# Side-chain replacements in a minibinder for a Tox-ART-HYD1 protein

The target was a Tox-ART-HYD1 domain-containing protein from Littorina saxatilis.

Target sequence: MACVEFYHYTDTFGKDAIVDSGYILEKPAGDRHAHYGPGTYGTSLAPSEGLRRIAINNWKSHWMSNINNGKMDWAIVVDIPFRFVMEYGADEGRDILVYDGRLYLDNYSYDVVRGPTY

Starting binder: MSKKEKEEKRKKEEAEAEVIRFFNFRMLSLAELMAENGKEKEFDEVFEVALKEHEKMMEEGFASGDPEKTKKELIKKLQKKYEKLKEKVKKN

Co-folded model of the target and the binder:
Amino acid sequence: MACVEFYHYTDTFGKDAIVDSGYILEKPAGDRHAHYGPGTYGTSLAPSEGLRRIAINNWKSHWMSNINNGKMDWAIVVDIPFRFVMEYGADEGRDILVYDGRLYLDNYSYDVVRGPTY
Amino acid sequence: MSKKEKEEKRKKEEAEAEVIRFFNFRMLSLAELMAENGKEKEFDEVFEVALKEHEKMMEEGFASGDPEKTKKELIKKLQKKYEKLKEKVKKN
């Protein structure tokens, strides 16, 4: 079965909340940060892709402020069958994955890793 | 894990994250400075040395003790190292 490594970058509080609750909360319809619609947002870019590339990918012109706010401190990496994830942003040079709905960790293999160092 | 243990772990992880962020921003600044001084090709070697030193400081510093105190000490050390690197770049 074809899977993608789905990376959700977040701060320490977010990482703890996700692990404690067992899910990554989806962005609802109408959320101004849900550019590609409702769902749980992530990327296929692993920490080895580097801090700058991942931050620009995730937040465009706001990449530095999001690093400073800790949003690159941690990643939740989840192995998800490709059919449950929509790919967006390739025409803009972005790697954005959207999972339809709330992402319950118990349904998948996952790990918690440190975000990139530079 | 107890509530106290969870909070102590969170405090250490956040302190570690703050030091990492400080290092990252200094490396972004150094890369820019080196490019401005025609030394962009030299950055990777400088970065690899700095990264090895940073990783050792993190491992040794956060092995024990008060994470908040360690954070303050490491940020001070990293700033001093950064200022020395910056002067070398401008000089040569």
């Amino acid at each position: 079965m074809a899977c993608v490594e789905f990376y959700h970058y977040t701060d320490t509080f977010g990482k703890d909340a996700i692990v404690d609750s067992g899910y990554i909360l989806e962005k609802p319809a109408g959320d101004r940060h849900a550019h590609y619609g409702p769902g749980t947002y992530g990327t296929s870019l692993a920490p080895s892709e580097g801090l700058r590339r991942i931050a620009i990918n995730n937040w465009k012109s706001h990449w530095m402020s999001n690093i400073n706010n800790g949003k690159m401190d941690w990643a939740i990496v989840v192995d998800i069958p490709f059919r449950f994830v929509m790919e967006y942003g390739a025409d803009e040079g972005r790697d954005i994955l959207v999972y339809d709905g709330r992402l319950y960790l118990d349904n998948y293999s996952y790990d918690v890793v440190r975000g990139p160092t530079y | 894990m107890s509530k106290k243990e969870k909070e102590e772990k969170r405090k250490k992880e956040e302190a570690e994250a703050e030091v990492i962020r400080f290092f990252n921003f200094r490396m972004l600044s150094l890369a820019e400075l080196m490019a401005e001084n025609g030394k962009e090709k030299e950055f990777d070697e400088v970065f690899e040395v700095a990264l090895k030193e940073h990783e050792k400081m993190m491992e040794e510093g956060f092995a024990s003790g008060d994470p908040e105190k360690t954070k303050k000490e490491l940020i001070k050390k990293l700033q001093k190292k950064y200022e020395k690197l910056k002067e070398k770049v401008k000089k040569n």

All structures and binding outcomes here were predicted by computer, not measured.

## Round 1: E14Y

Binder E14, in the first helix, hydrogen-bonded to target T12 and lay near the like-charged D73. With tyrosine there, predicted affinity was far lower than for the starting design, which remained the reference (the best design so far). The variant had no reliable pose, so its contacts could not explain the loss.

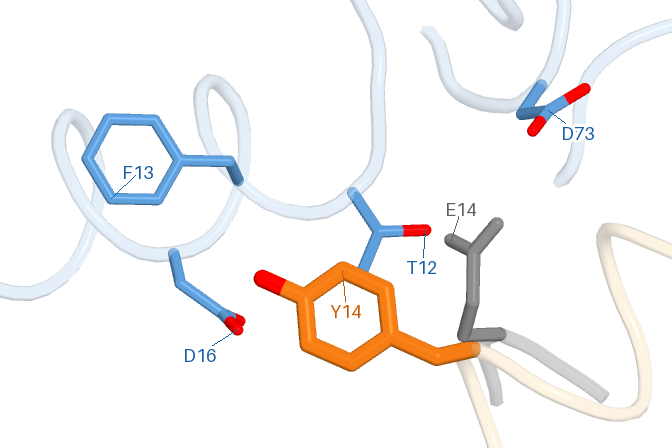
E14Y near target T12, F13, D16 and D73, with the old side chain gray, the new one orange and target residues blue. The close-ups each come from a single predicted structure, whose polar contacts are dashed; some don't hold up in repeat predictions, and the text doesn't count them.

## Round 2: N24Y+L28G

Further along that helix, binder N24 touched target L51 and T117 and hydrogen-bonded to the Y118 backbone, while binder L28 rested against target W63 and Y118. The pair of replacements was predicted to destabilize the complex severely, and no dependable pose emerged. Tyrosine may have crowded its site, or glycine may have removed packing and loosened the helix.

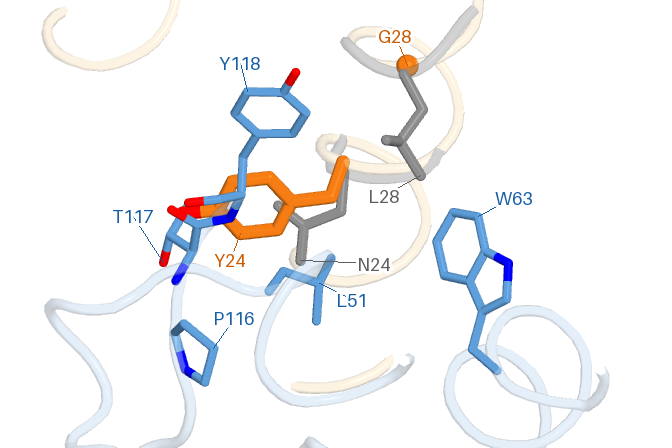
N24Y+L28G laid onto the reference pose, with target L51, W63, T117 and Y118.

## Round 3: L28K

Lysine took the place of binder L28 beside target W63 and Y118. Predicted affinity fell far below the reference, and the binder's placement became uncertain. A charged group was probably a poor match for this aromatic patch.

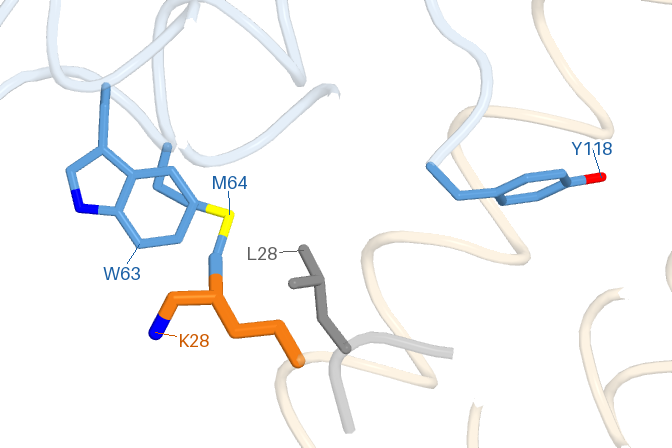
L28K with target W63, M64 and Y118.

## Round 4: E16Q

Binder E16 formed a salt bridge with target R114. Changing it to glutamine left predicted affinity about level, and the reference was kept. Q16 hydrogen-bonded to R114 and lay against it, while binder R10 gained contact with target D16. These contacts may have offset the lost charge pair.

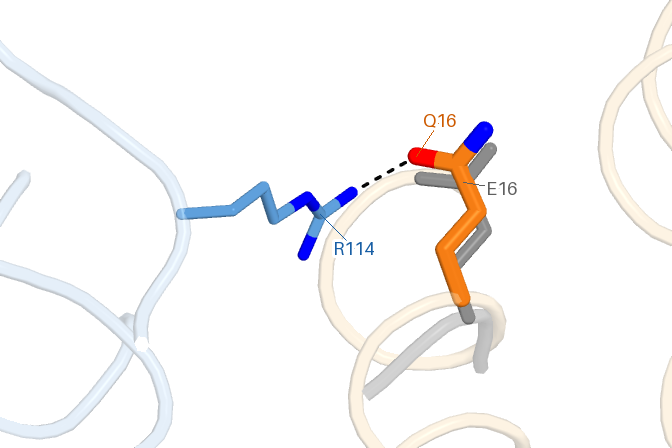
E16Q beside target R114.

## Round 5: A17S

Binder A17 sat against target D73. Serine here was predicted to stabilize the complex greatly, and this variant became the reference. S17 kept the D73 contact and added a hydrogen bond to target R114. Its hydroxyl apparently reached a polar partner while adding very little bulk.

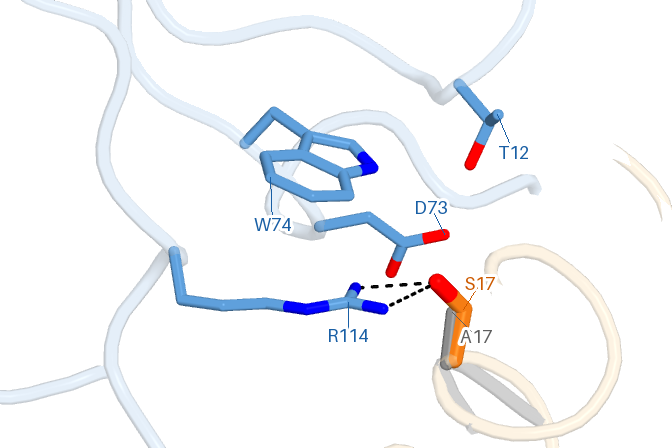
A17S with target T12, D73, W74 and R114.

## Round 6: M27N

Binder M27, which leaned on target Y118, was changed to asparagine. Predicted affinity was lower, and the replacement was dropped. N27 still touched Y118, but binder L28 lost target W63, and the binder's L51 lost target T117. The shorter, polar side chain may have supported the surrounding nonpolar packing less well.

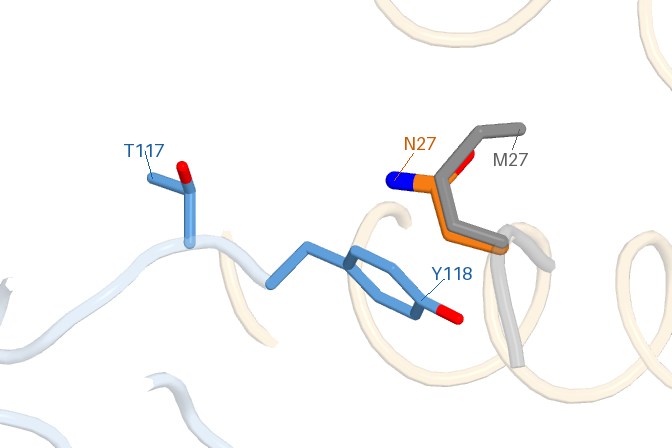
M27N with target T117 and Y118.

## Round 7: R21W+N24V

Binder R21 formed a salt bridge with target D73 and touched N68 and G70. In this reference, binder N24 contacted target L51, T117 and Y118 and hydrogen-bonded to the P116 backbone. Together, tryptophan and valine gave far lower predicted affinity, with no settled pose. Neither could reproduce the original polar interaction, but their individual effects were not separable.

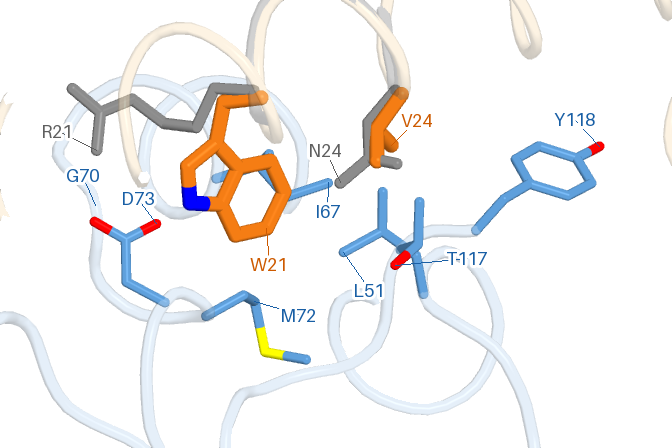
R21W+N24V overlaid on the reference pose, with target L51, I67, G70, D73, T117 and Y118.

## Round 8: I20V

Binder I20 lay against target R114, and valine shortened it by one carbon. This was predicted to destabilize the complex strongly. V20 made no consistent contact with the target, suggesting that the extra reach of isoleucine mattered.

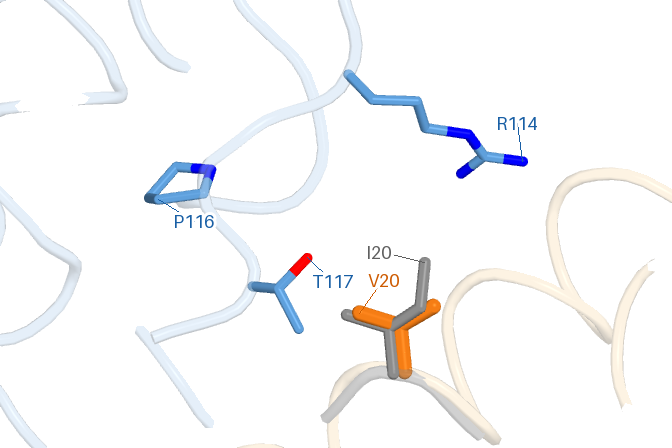
I20V with target R114, P116 and T117.

## Round 9: E13F+N24R

Binder E13 formed a salt bridge with target K15, touched W74, lay near the like-charged D16 and made a backbone hydrogen bond to R114. Binder N24 held the backbone of the target's terminal loop at P116. With phenylalanine and arginine in their places, predicted affinity dropped steeply, and the pose was unreliable. The lost salt bridge, the much longer residue at 24, or both could have been responsible.

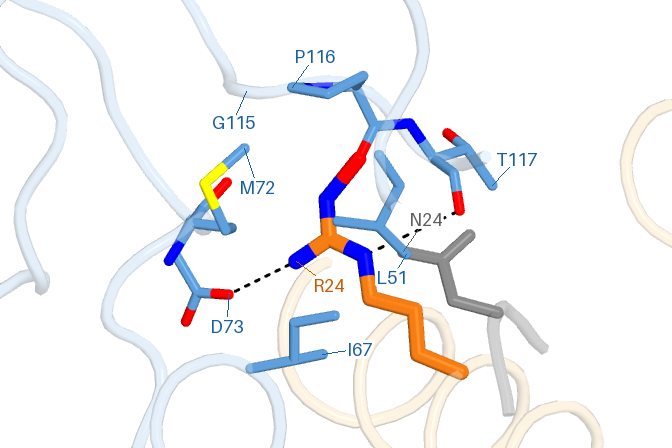
N24R with target L51, I67, D73, P116 and T117.

## Round 10: E16Q

The binder's E16, still paired with target R114, was again changed to glutamine, now with S17 present. Predicted affinity was lower this time, so glutamate stayed. Q16 hydrogen-bonded to R114, but the additional contacts of round 4 were not gained. A neutral hydrogen bond alone seemed unable to match the salt bridge.

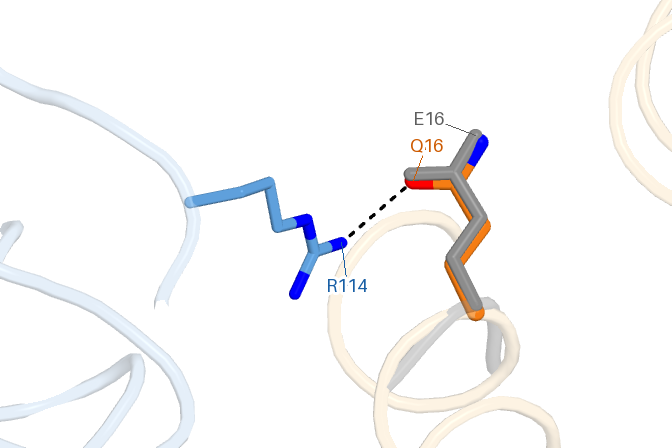
E16Q next to target R114.

## Round 11: F25Y

Binder F25 covered target I67 and N68, and tyrosine added a hydroxyl to its ring. The change was predicted to destabilize the complex markedly. Y25 touched target M64 instead of its former partners. The longer, more polar side chain probably could not sit in the same place.

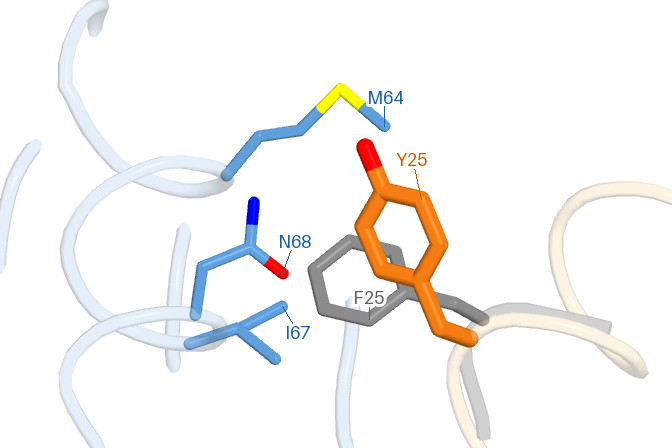
F25Y with target M64, I67 and N68.

## Round 12: L28I

Binder L28, against target W63 and Y118, was exchanged for its isomer isoleucine. Predicted affinity was essentially unchanged, and leucine was retained. I28 kept both partners, and binder F25 gained contact with target M64. The site appeared to tolerate a different shape of similar size and hydrophobicity.

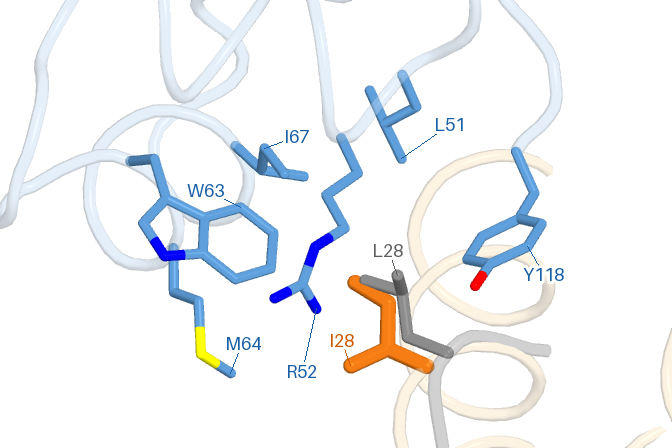
L28I with target L51, W63, M64, I67 and Y118.

## Round 13: R21M+N24E

Methionine removed the charge that binder R21 offered target D73, and glutamate replaced the amide that binder N24 offered the P116 backbone. Far lower predicted affinity followed, without a trustworthy pose. Methionine cannot form a salt bridge, and charged glutamate cannot donate a hydrogen bond, so either might have contributed.

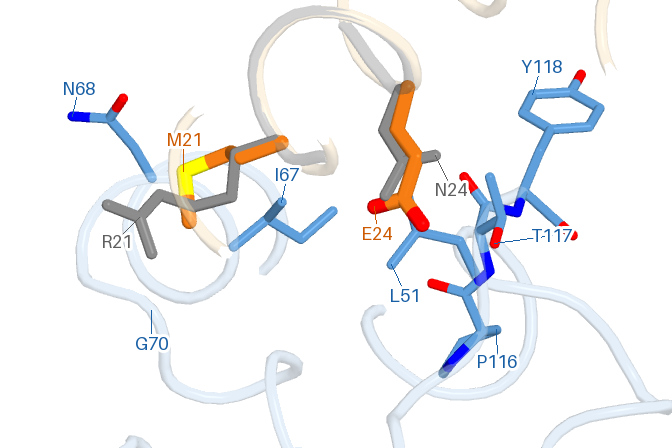
R21M+N24E placed on the reference pose, with target L51, N68, G70, P116, T117 and Y118.

## Round 14: N24H

Binder N24, nestled among target L51, T117 and Y118 and bonded to the P116 backbone, was changed on its own to histidine. This was predicted to destabilize the complex severely, and no clear pose was found. Histidine can also form hydrogen bonds, so the site probably depended on the particular size and geometry of asparagine.

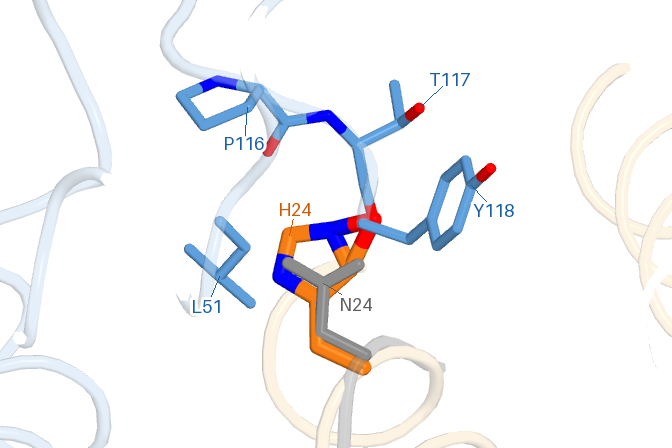
N24H with target L51, P116, T117 and Y118.

## Round 15: F25L+L74V

Binder F25 contacted target I67 and N68, whereas binder L74, in the third helix, had no lasting target contact. Predicted affinity was higher with the pair, and both replacements entered the reference. L25 touched I67, as binder R21 now did too, while binder L28 lost target W63. V74 stayed off the interface. A smaller nonpolar residue at 25 may have fitted better, but an indirect effect of V74 could not be excluded.

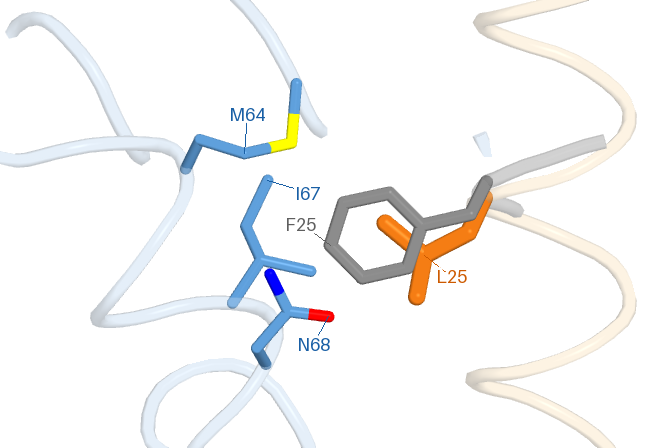
F25L with target M64, I67 and N68.

## Round 16: L28K

In the new reference, binder L28 touched target Y118. Lysine was tried again and gave much lower predicted affinity. K28 reached both W63 and Y118, and binder A31 also met Y118, so lost contacts did not explain the result. As in round 3, the likely cost was placing a charge in nonpolar surroundings.

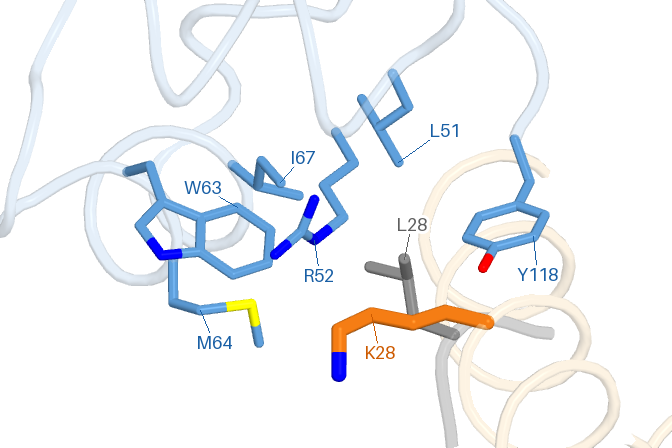
L28K with target L51, R52, W63, M64, I67 and Y118.

## Round 17: E14Y

Binder E14, still hydrogen-bonded to target T12, was again replaced by tyrosine. The change was now predicted to stabilize the complex and was carried forward. Y14 lay against T12, and binder K6 and R10 gained salt bridges with target D20. Binder E13 lost its backbone hydrogen bond to target R114, and binder R21 lost target I67.

The contrast with round 1 suggested a dependence on context. The intervening replacements may have anchored the helix well enough to accommodate the ring, though the contacts did not establish this.

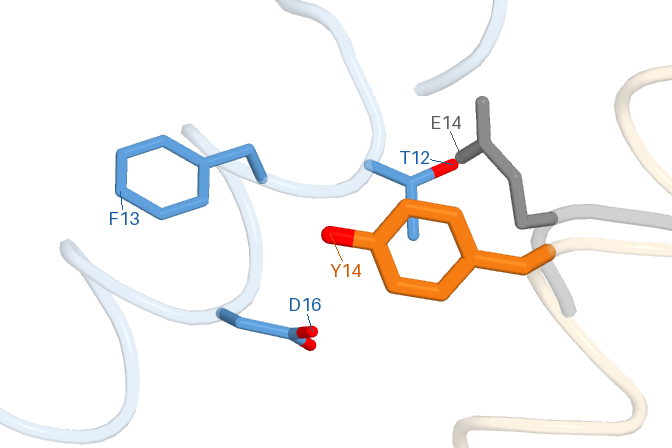
E14Y with target T12, F13 and D16.

## Round 18: R10Y

Binder R10 formed salt bridges with target D16 and D20 and lay close to the like-charged K15. Tyrosine made no appreciable difference to predicted affinity, and the reference stood. Y10 rested on target T12 and F13, so aromatic packing may have compensated for the lost charge pairs.

Elsewhere, binder R21 regained target I67 and binder K9 approached target K15. Binder N24, L25 and L28 lost target L51, N68 and M64, respectively.

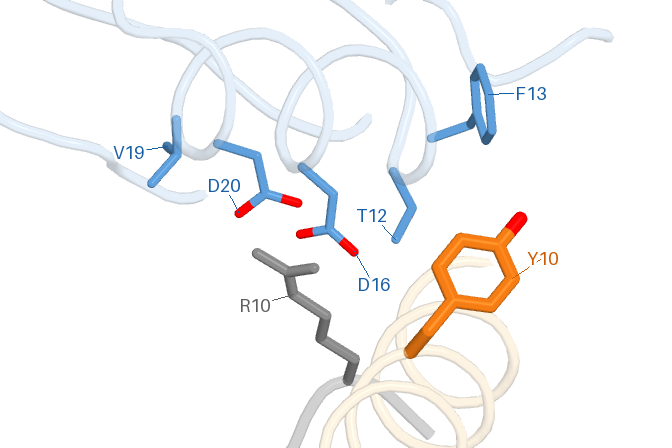
R10Y with target T12, F13, D16, V19 and D20.

## Final design and target preferences

The best design came from round 17 and carried E14Y+A17S+F25L+L74V. Its predicted affinity was far higher than that of the starting binder, and its interface was modelled with confidence.

Final binder: MSKKEKEEKRKKEYAESEVIRFFNLRMLSLAELMAENGKEKEFDEVFEVALKEHEKMMEEGFASGDPEKTKKEVIKKLQKKYEKLKEKVKKN

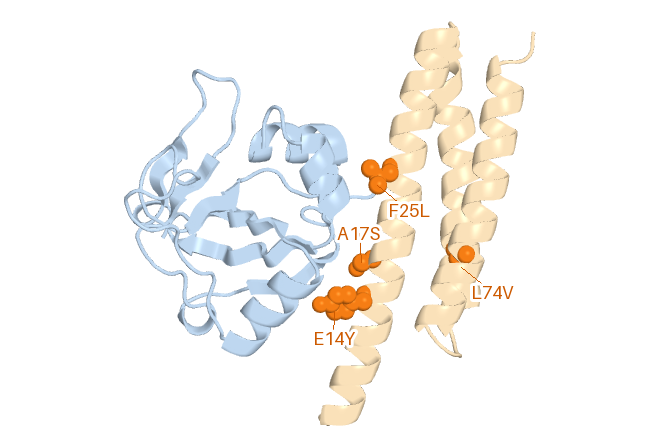
The final complex, with the target pale blue, the binder pale orange and side chains that differ from the start as orange spheres.

The predictions favored a first helix with closely fitted polar residues in its middle. Serine at binder position 17 gave the largest predicted gain and, in the final model, hydrogen-bonded to target T12, W74 and R114. That arginine was also best served by glutamate at binder 16 and the full length of isoleucine at 20. Asparagine was preferred at binder 24, bonding to the backbone of target P116 and Y118. Binder E13 and R21 paired with target K15 and D73, though neither was tested alone.

Further along, the predictions favored nonpolar side chains: leucine at binder 25 against target I67 and N68 (tested only with L74V), methionine at 27 against Y118, and leucine or isoleucine at 28 against W63 and Y118. Binder F23, F43 and F47 completed the packing around target T117 and Y118 but were never varied. The start of the helix was more permissive, accepting arginine or tyrosine at binder 10 and favoring tyrosine at 14 only in the later background.

The predictions argued against shortening binder I20, neutralizing E16 once S17 was present, and placing tyrosine at 25, asparagine at 27 or lysine at 28. Every variant that replaced binder N24 had far lower predicted affinity.